# Minibinder design against a gamma-butyrobetaine hydroxylase-like domain

The binder covers a surface formed by strands, several loops, the N-terminal segment and part of a helix, with both nonpolar and charged side chains. This surface belongs to a gamma-butyrobetaine hydroxylase-like N-terminal domain-containing protein from Lacipirellulaceae. All structures and binding outcomes here are computed rather than measured.

Target sequence: MSIISAPRDVQALRGESVLRIVWPDREDRLAFRFARGECQCAQCVNEWTGARILDPETVPLDITIEQMELVGAYAVRIHWSDGHQSGLYTWERLRKLGEQSTSSGSAS

Starting 94-residue binder: DEEERAALAELRLVRKEIRKKSPEAVREAFIDFLRDNRDEITKYFSDEQIDDLIDFAADMDDKHAKDDLRIIIDFMASYLPAELLREFRRRLRQ

Structure prediction before any mutation:
């Protein structure tokens, strides 16, 4: 049984095009384009089957975050430069994405 | 793993019930579920976390309420056993 608490900090680093997330035990950096492609809202995935609707290849290469707002204690809503504003990312989701990225990069 | 599969199967049924209901009905069922089953839910979430979930649902903007509720319920459900998810589904069916 483990619960993912809110990070100590979350920053949109526009100059680097990464979302920086500082957890108590680690730091993750998610490329904006990657995070945008992983949106779980009903416009981006079929909420009933889990099938992806959004083609990640259609995300602009220069996508950036225009605004973030906290939604309760569990999530952040991200307003993307392509006009997408319905994206809600739970802290658990963001942690899993960070772990997936590190896991892929650290194999050797 | 068997418990995880059972919980996932139950979550799919919960999603079907949510699809059929208004955002207001889903919000009410979710809040009532958290309040009425608090003793069991606190085995997985702290009292503060349960209160935060209740407050989130109560303060939710009606415009996004159903999509946001689905996302938060999916989050919560990843920590709950099938038995509690069945109880939540029962409330949704009221």

Every replacement is in the binder, and each candidate is compared with its parent, the best design up to that point. The starting design has no reliably modelled binding position.

## The binder's central helices

The D52L/R70W candidate is built from the starting design and is predicted to be the weaker binder. It trades two charged side chains for hydrophobic ones. Neither design settles convincingly on the target, so contacts cannot explain the difference.

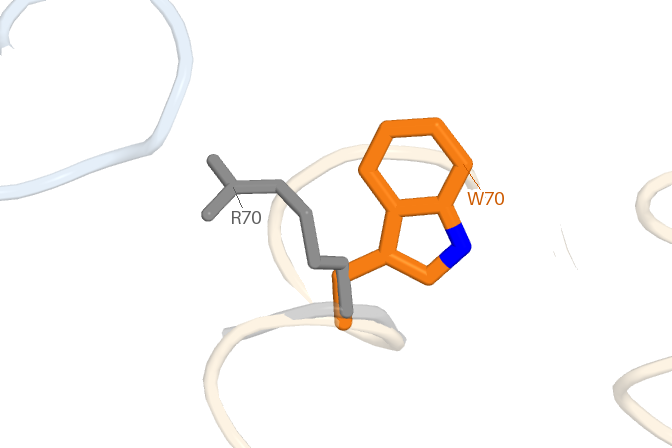
R70W with the parent laid onto the candidate's pose, the old side chain gray and the new one orange; no target residue, otherwise blue, is near enough to be drawn. Here and below, any dashes link polar atoms that lie close in one sampled model; only those that persist from model to model count as bonds in the text.

In models of the complex, K43P/R70K binds less favorably than the parent. Lysine keeps the charge at position 70 in helix 4, while proline may disturb helix 2. The placement remains uncertain, leaving the cause open.

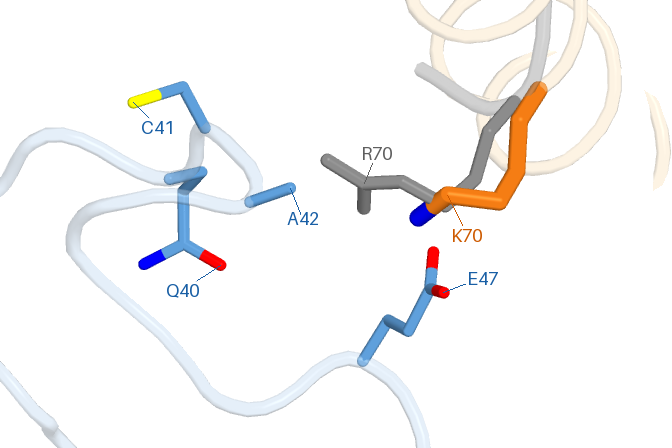
R70K with target Gln40, Cys41, Ala42 and Glu47.

When introduced into this binder, F75M/F88Y improves predicted binding. A defined pose emerges, with Met75 in helix 4 resting against target Ile3, Thr90 and Glu92. Flexible methionine may fit this mixed surface better than a rigid ring. Tyr88 in helix 5 makes no lasting target contact, although an indirect contribution is possible. Both replacements are carried forward.

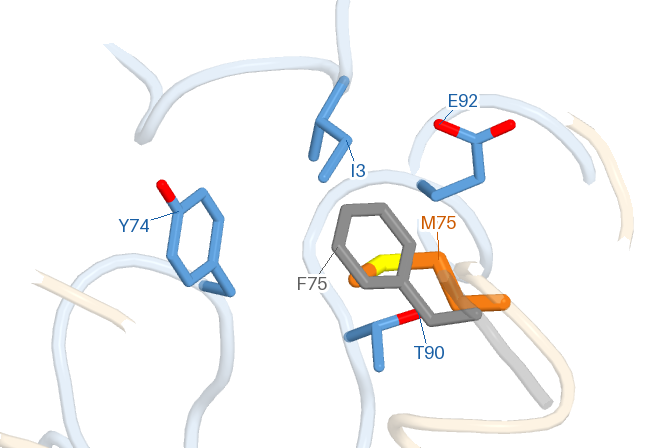
F75M with target Ile3, Tyr74, Thr90 and Glu92.

The computed consequence of Y44I/F56T is greatly strengthened binding. In helix 3, Phe56 lies against target Val71, whereas the smaller Thr56 meets Gly72 and Tyr74, perhaps letting the helix sit closer. In helix 2, Tyr44 only grazes target Met1, and Ile44 has no persistent contact.

Elsewhere, binder Arg15 gains target Trp48 and binder Ile71 gains target Gln40, while binder His64 and Tyr79 leave target Ser86 and Ser2, respectively. These shifts suggest that the whole interface adjusts. This candidate becomes the parent.

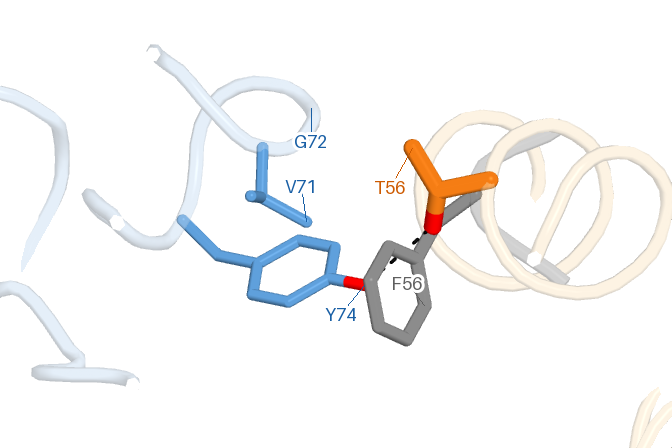
F56T with target Val71, Gly72 and Tyr74.

## Helix 4 and the target's loops and strands

If D67E/D68M is engineered into this binder, the target is expected to find it a far looser partner. In the parent, Asp67 sits against target Cys41 and Ala42 and hydrogen-bonds to the Ala42 backbone. Asp68 forms a salt bridge with target Arg77 and touches Leu88. The candidate has no dependable pose. Glutamate may overreach the backbone site, and methionine cannot form the salt bridge, but their effects are not separated.

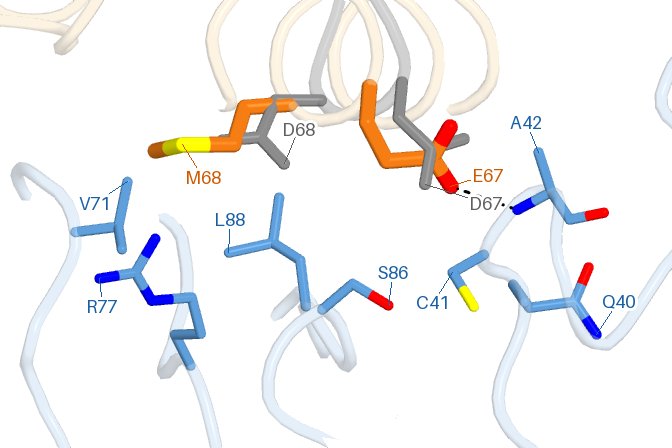
D67E/D68M with target Gln40, Cys41, Ala42, Val71, Arg77, Ser86 and Leu88.

Built from the same parent, H64F/R70L is predicted to be much the weaker binder. His64 contacts target Arg77, whereas Phe64 lies against Ser86. Arg70 hydrogen-bonds to the backbone of target Gln40 and rests on Glu47, but Leu70 holds neither contact. Binder Asp67 also loses its hold on target Cys41 and Ala42, suggesting that this whole polar patch loosens.

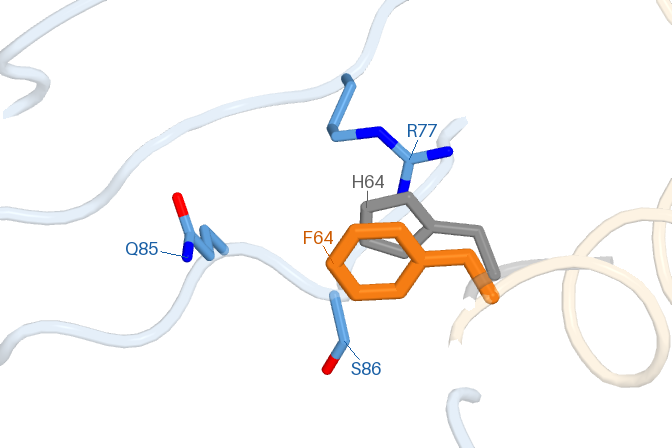
H64F with target Arg77, Gln85 and Ser86.

In the modelled complex, I44H/I71S binds far less favorably than the parent. Ile71 packs against target Gln40 and Leu88, while Ser71 only brushes Leu88 and Thr90, probably leaving a nonpolar space underfilled. His44 makes faint contact with target Met1 and Ser2. Binder Met75 and Tyr79 pick up contacts, but Arg15 loses target Trp48 and Arg70 loses its hydrogen bond to target Gln40.

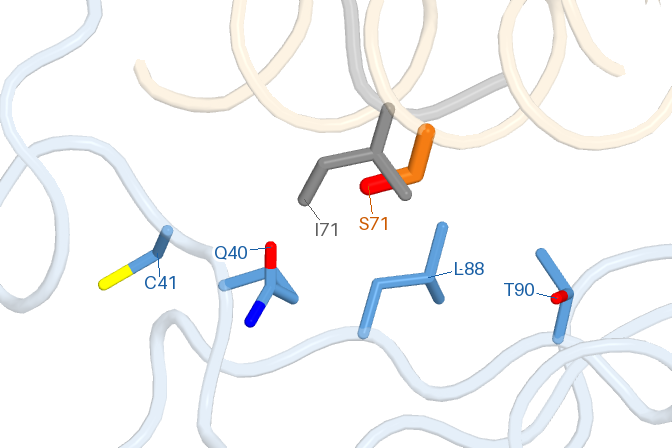
I71S with target Gln40, Cys41, Leu88 and Thr90.

Introducing K43I/I71P severely impairs predicted binding. Lys43 has no steady target contact to lose, but Ile71 again gives up target Gln40 and Leu88, and the binder can no longer be placed reliably. Proline lacks a backbone amide hydrogen and may distort helix 4 as well as removing isoleucine's packing.

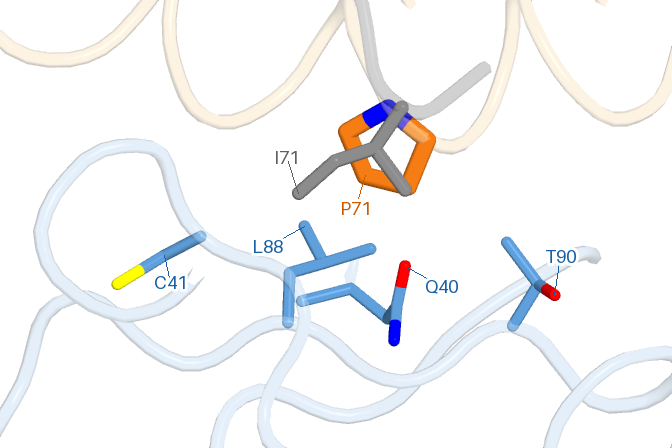
I71P with target Gln40, Cys41, Leu88 and Thr90.

The predicted consequence of E24A/D67S is essentially preserved binding. Position 24 in helix 2 stays off the interface. Ser67 loses aspartate's packing on target Cys41 and Ala42 but keeps the hydrogen bond to the Ala42 backbone, and binder His64 gains target Ser86. A short hydrogen-bonding side chain thus seems sufficient at position 67, even without charge. The parent is retained.

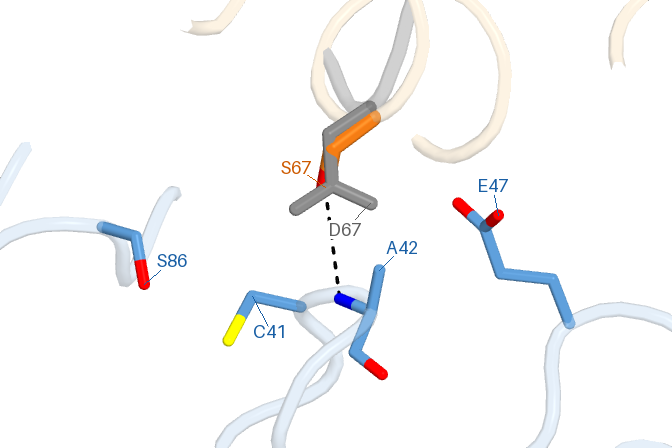
D67S with target Cys41, Ala42, Glu47 and Ser86.

With T56F/D67S engineered in, the binder is expected to be a much looser partner. Phe56 returns to target Val71, giving up threonine's contacts with Gly72 and Tyr74, and Ser67 now merely skims target Cys41 and Ala42. Binder Asp52 loses target Gly72 and its hydrogen bond to the Ala73 backbone, and binder Arg15 loses target Trp48. Because D67S is tolerated alongside E24A, the bulky ring at position 56 is the likelier cause.

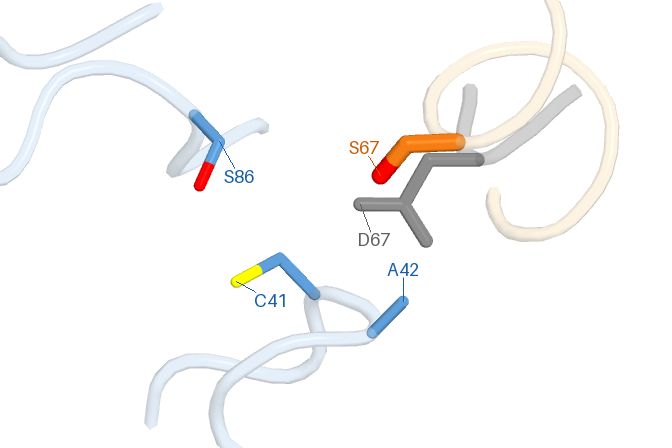
D67S with target Cys41, Ala42 and Ser86.

## Around target Glu92, Arg77 and Trp48

The I44L/Y79I candidate, made from the same parent, is computed to be a far weaker binder. Tyr79 in helix 4 packs against target Glu92 and hydrogen-bonds to it. Ile79 has no hydroxyl for that bond and lies against target Ser2 and Ile3 instead. Binder Met75 gains target Tyr74, while Arg15 loses target Trp48. The lost hydrogen bond is a plausible cause, though Leu44, with no steady target contact, could act indirectly.

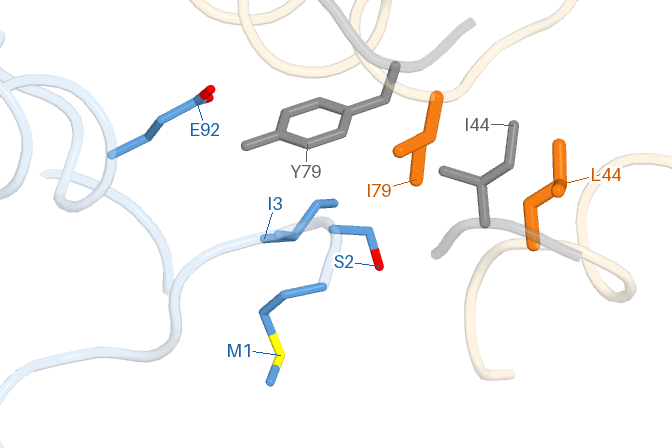
I44L/Y79I with target Met1, Ser2, Ile3 and Glu92.

In the models, H64E/S78N binds about as favorably as the parent. Glu64 turns histidine's contact with target Arg77 into a salt bridge. Ser78 in helix 4 hardly reaches target Lys96, whereas Asn78 hydrogen-bonds to Glu92. The new polar bonds bring no clear gain, possibly because they displace comparable bonds to water, and the pair is not kept.

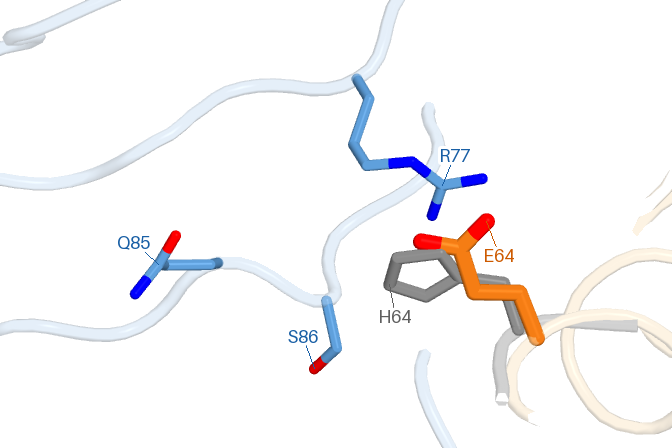
H64E with target Arg77, Gln85 and Ser86.

When introduced into the parent, R19S/M75F impairs predicted binding. Arg19 in helix 1 forms a salt bridge with target Glu47 and rests on Trp48. Ser19 keeps the Trp48 contact and adds a hydrogen bond to it, but loses the salt bridge. Phe75 retains methionine's contact with target Glu92 and adds Thr90. Either the lost charge pair or a poorer fit of the rigid ring could be responsible.

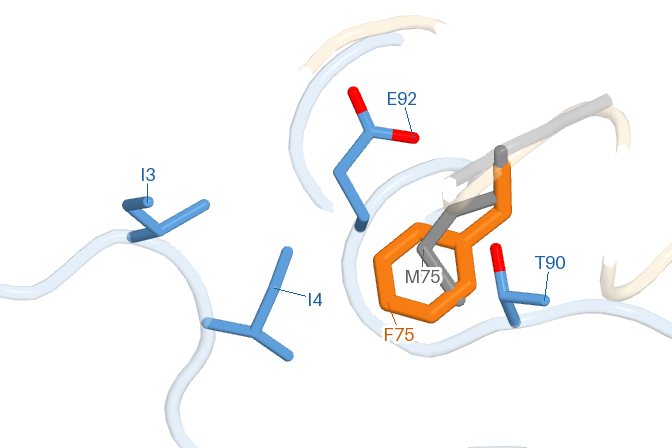
M75F with target Ile3, Ile4, Thr90 and Glu92.

The computed consequence of K16R/S78N is strengthened binding. Lys16 in helix 1 has no lasting target contact, but Arg16 lies against target Trp48, whose ring suits a flat, positively charged guanidinium group. Asn78 only grazes target Glu92 and Lys96, much as serine grazes Lys96. Since S78N brings no gain alongside H64E, Arg16 is the likelier contributor. Both replacements enter the new parent.

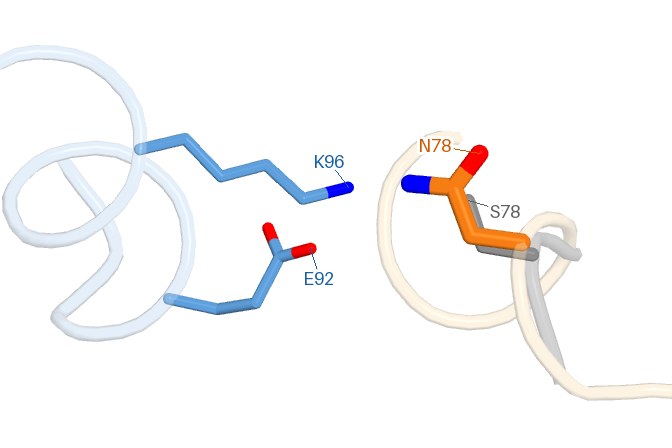
S78N with target Glu92 and Lys96.

## The edge near the target's N-terminus

If I44Y/L53F is engineered into this parent, the target is expected to find it a looser partner. Ile44 just reaches target Ile3, and Tyr44 just reaches Met1. In helix 3, Leu53 and Phe53 both pack against target Tyr74, and binder His64 gains target Ser86. These contacts do not account for the decline.

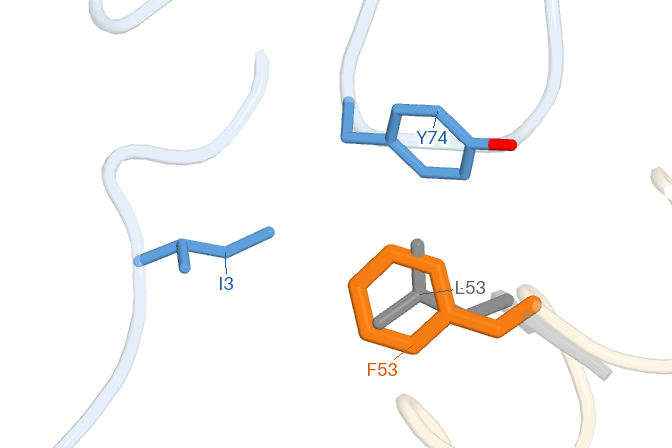
L53F with target Ile3 and Tyr74.

I44Y/L69G is built from the same parent and is predicted to be the weaker binder. Tyr44 skims target Met1 and Ser2 instead of Ile3. Position 69 has no steady target contact, but glycine may destabilize helix 4. Binder Phe45 and Gln49 lose target Ile4, and Gln49 loses its hydrogen bond to Ser2. Binder Asn78 gains a hydrogen bond to target Glu92 and Tyr79 gains contact with Ser2, apparently without compensating.

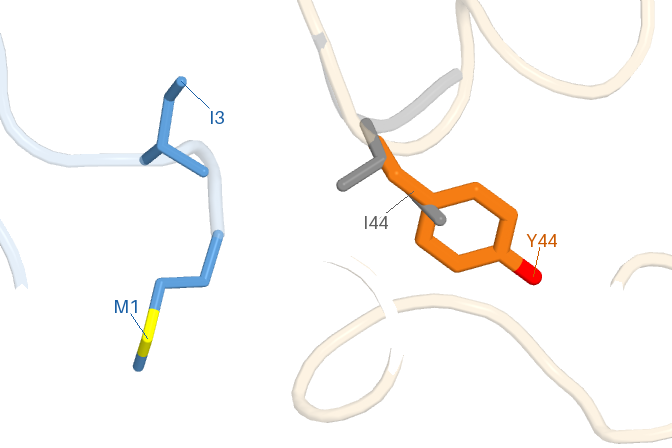
I44Y with target Met1 and Ile3.

In the modelled complex, I44Y/R89V binds far less favorably than the parent. Tyr44 again brushes target Met1 and Ser2, and position 89 in helix 5 stays off the interface. Binder Phe45, Gln49 and Met75 all lose target Ile4, although Met75 gains Ile3, Tyr79 gains Ser2 and Arg19 forms a salt bridge with target Glu47. Tyr44 may unsettle the target's N-terminal segment, but it is never tested alone, and the contacts do not clearly explain this larger loss.

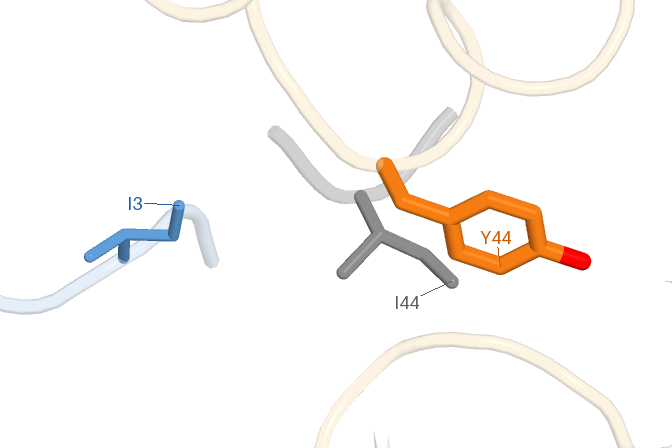
I44Y with target Ile3.

## What the predictions favor

The best design carries K16R/Y44I/F56T/F75M/S78N/F88Y. It has a confidently modelled interface and is predicted to bind far better than the starting design.

Final binder sequence: DEEERAALAELRLVRREIRKKSPEAVREAFIDFLRDNRDEITKIFSDEQIDDLIDTAADMDDKHAKDDLRIIIDMMANYLPAELLREYRRRLRQ

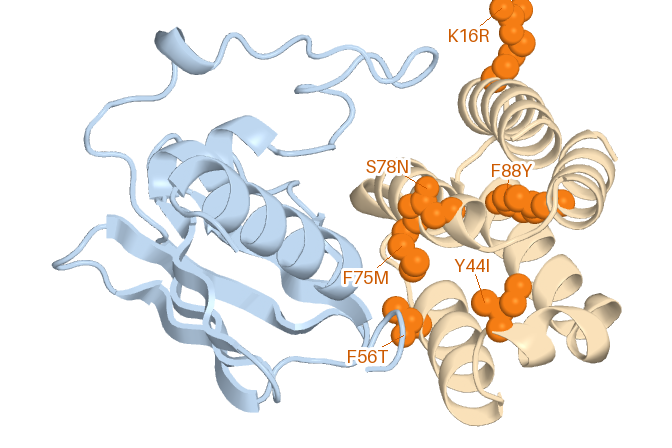
The final complex, with the target pale blue, the binder pale orange and side chains that differ from the start as orange spheres.

Helix 4 carries much of the modelled interface. The predictions favor a short hydrogen-bonding residue at binder position 67 for the target Ala42 backbone, Asp68 opposite target Arg77, and Arg70 reaching the target Gln40 backbone. Position 64 accommodates histidine or glutamate beside target Arg77. They also favor nonpolar Ile71 against target Gln40 and Leu88, flexible Met75 near target Ile4 and Glu92, and Tyr79 hydrogen-bonded to Glu92.

In helix 3, the models prefer small Thr56 against target Gly72 and Tyr74, with binder Asp52 bonded to the target Ala73 backbone. Binder Leu53 and Ile72 also cover target Tyr74. At the edges, binder Arg15 and Arg16 engage target Trp48, while binder Phe45 and Gln49 hold the target's N-terminal segment. Isoleucine is preferred at binder position 44, despite little direct contact.

Because every candidate carries a pair of replacements, these individual preferences are inferences. The predictions argue against a bulky ring at binder position 56, serine or proline at 71, proline or glycine within the helices, and nonpolar replacements that remove the polar bonds at 68, 70 and 79.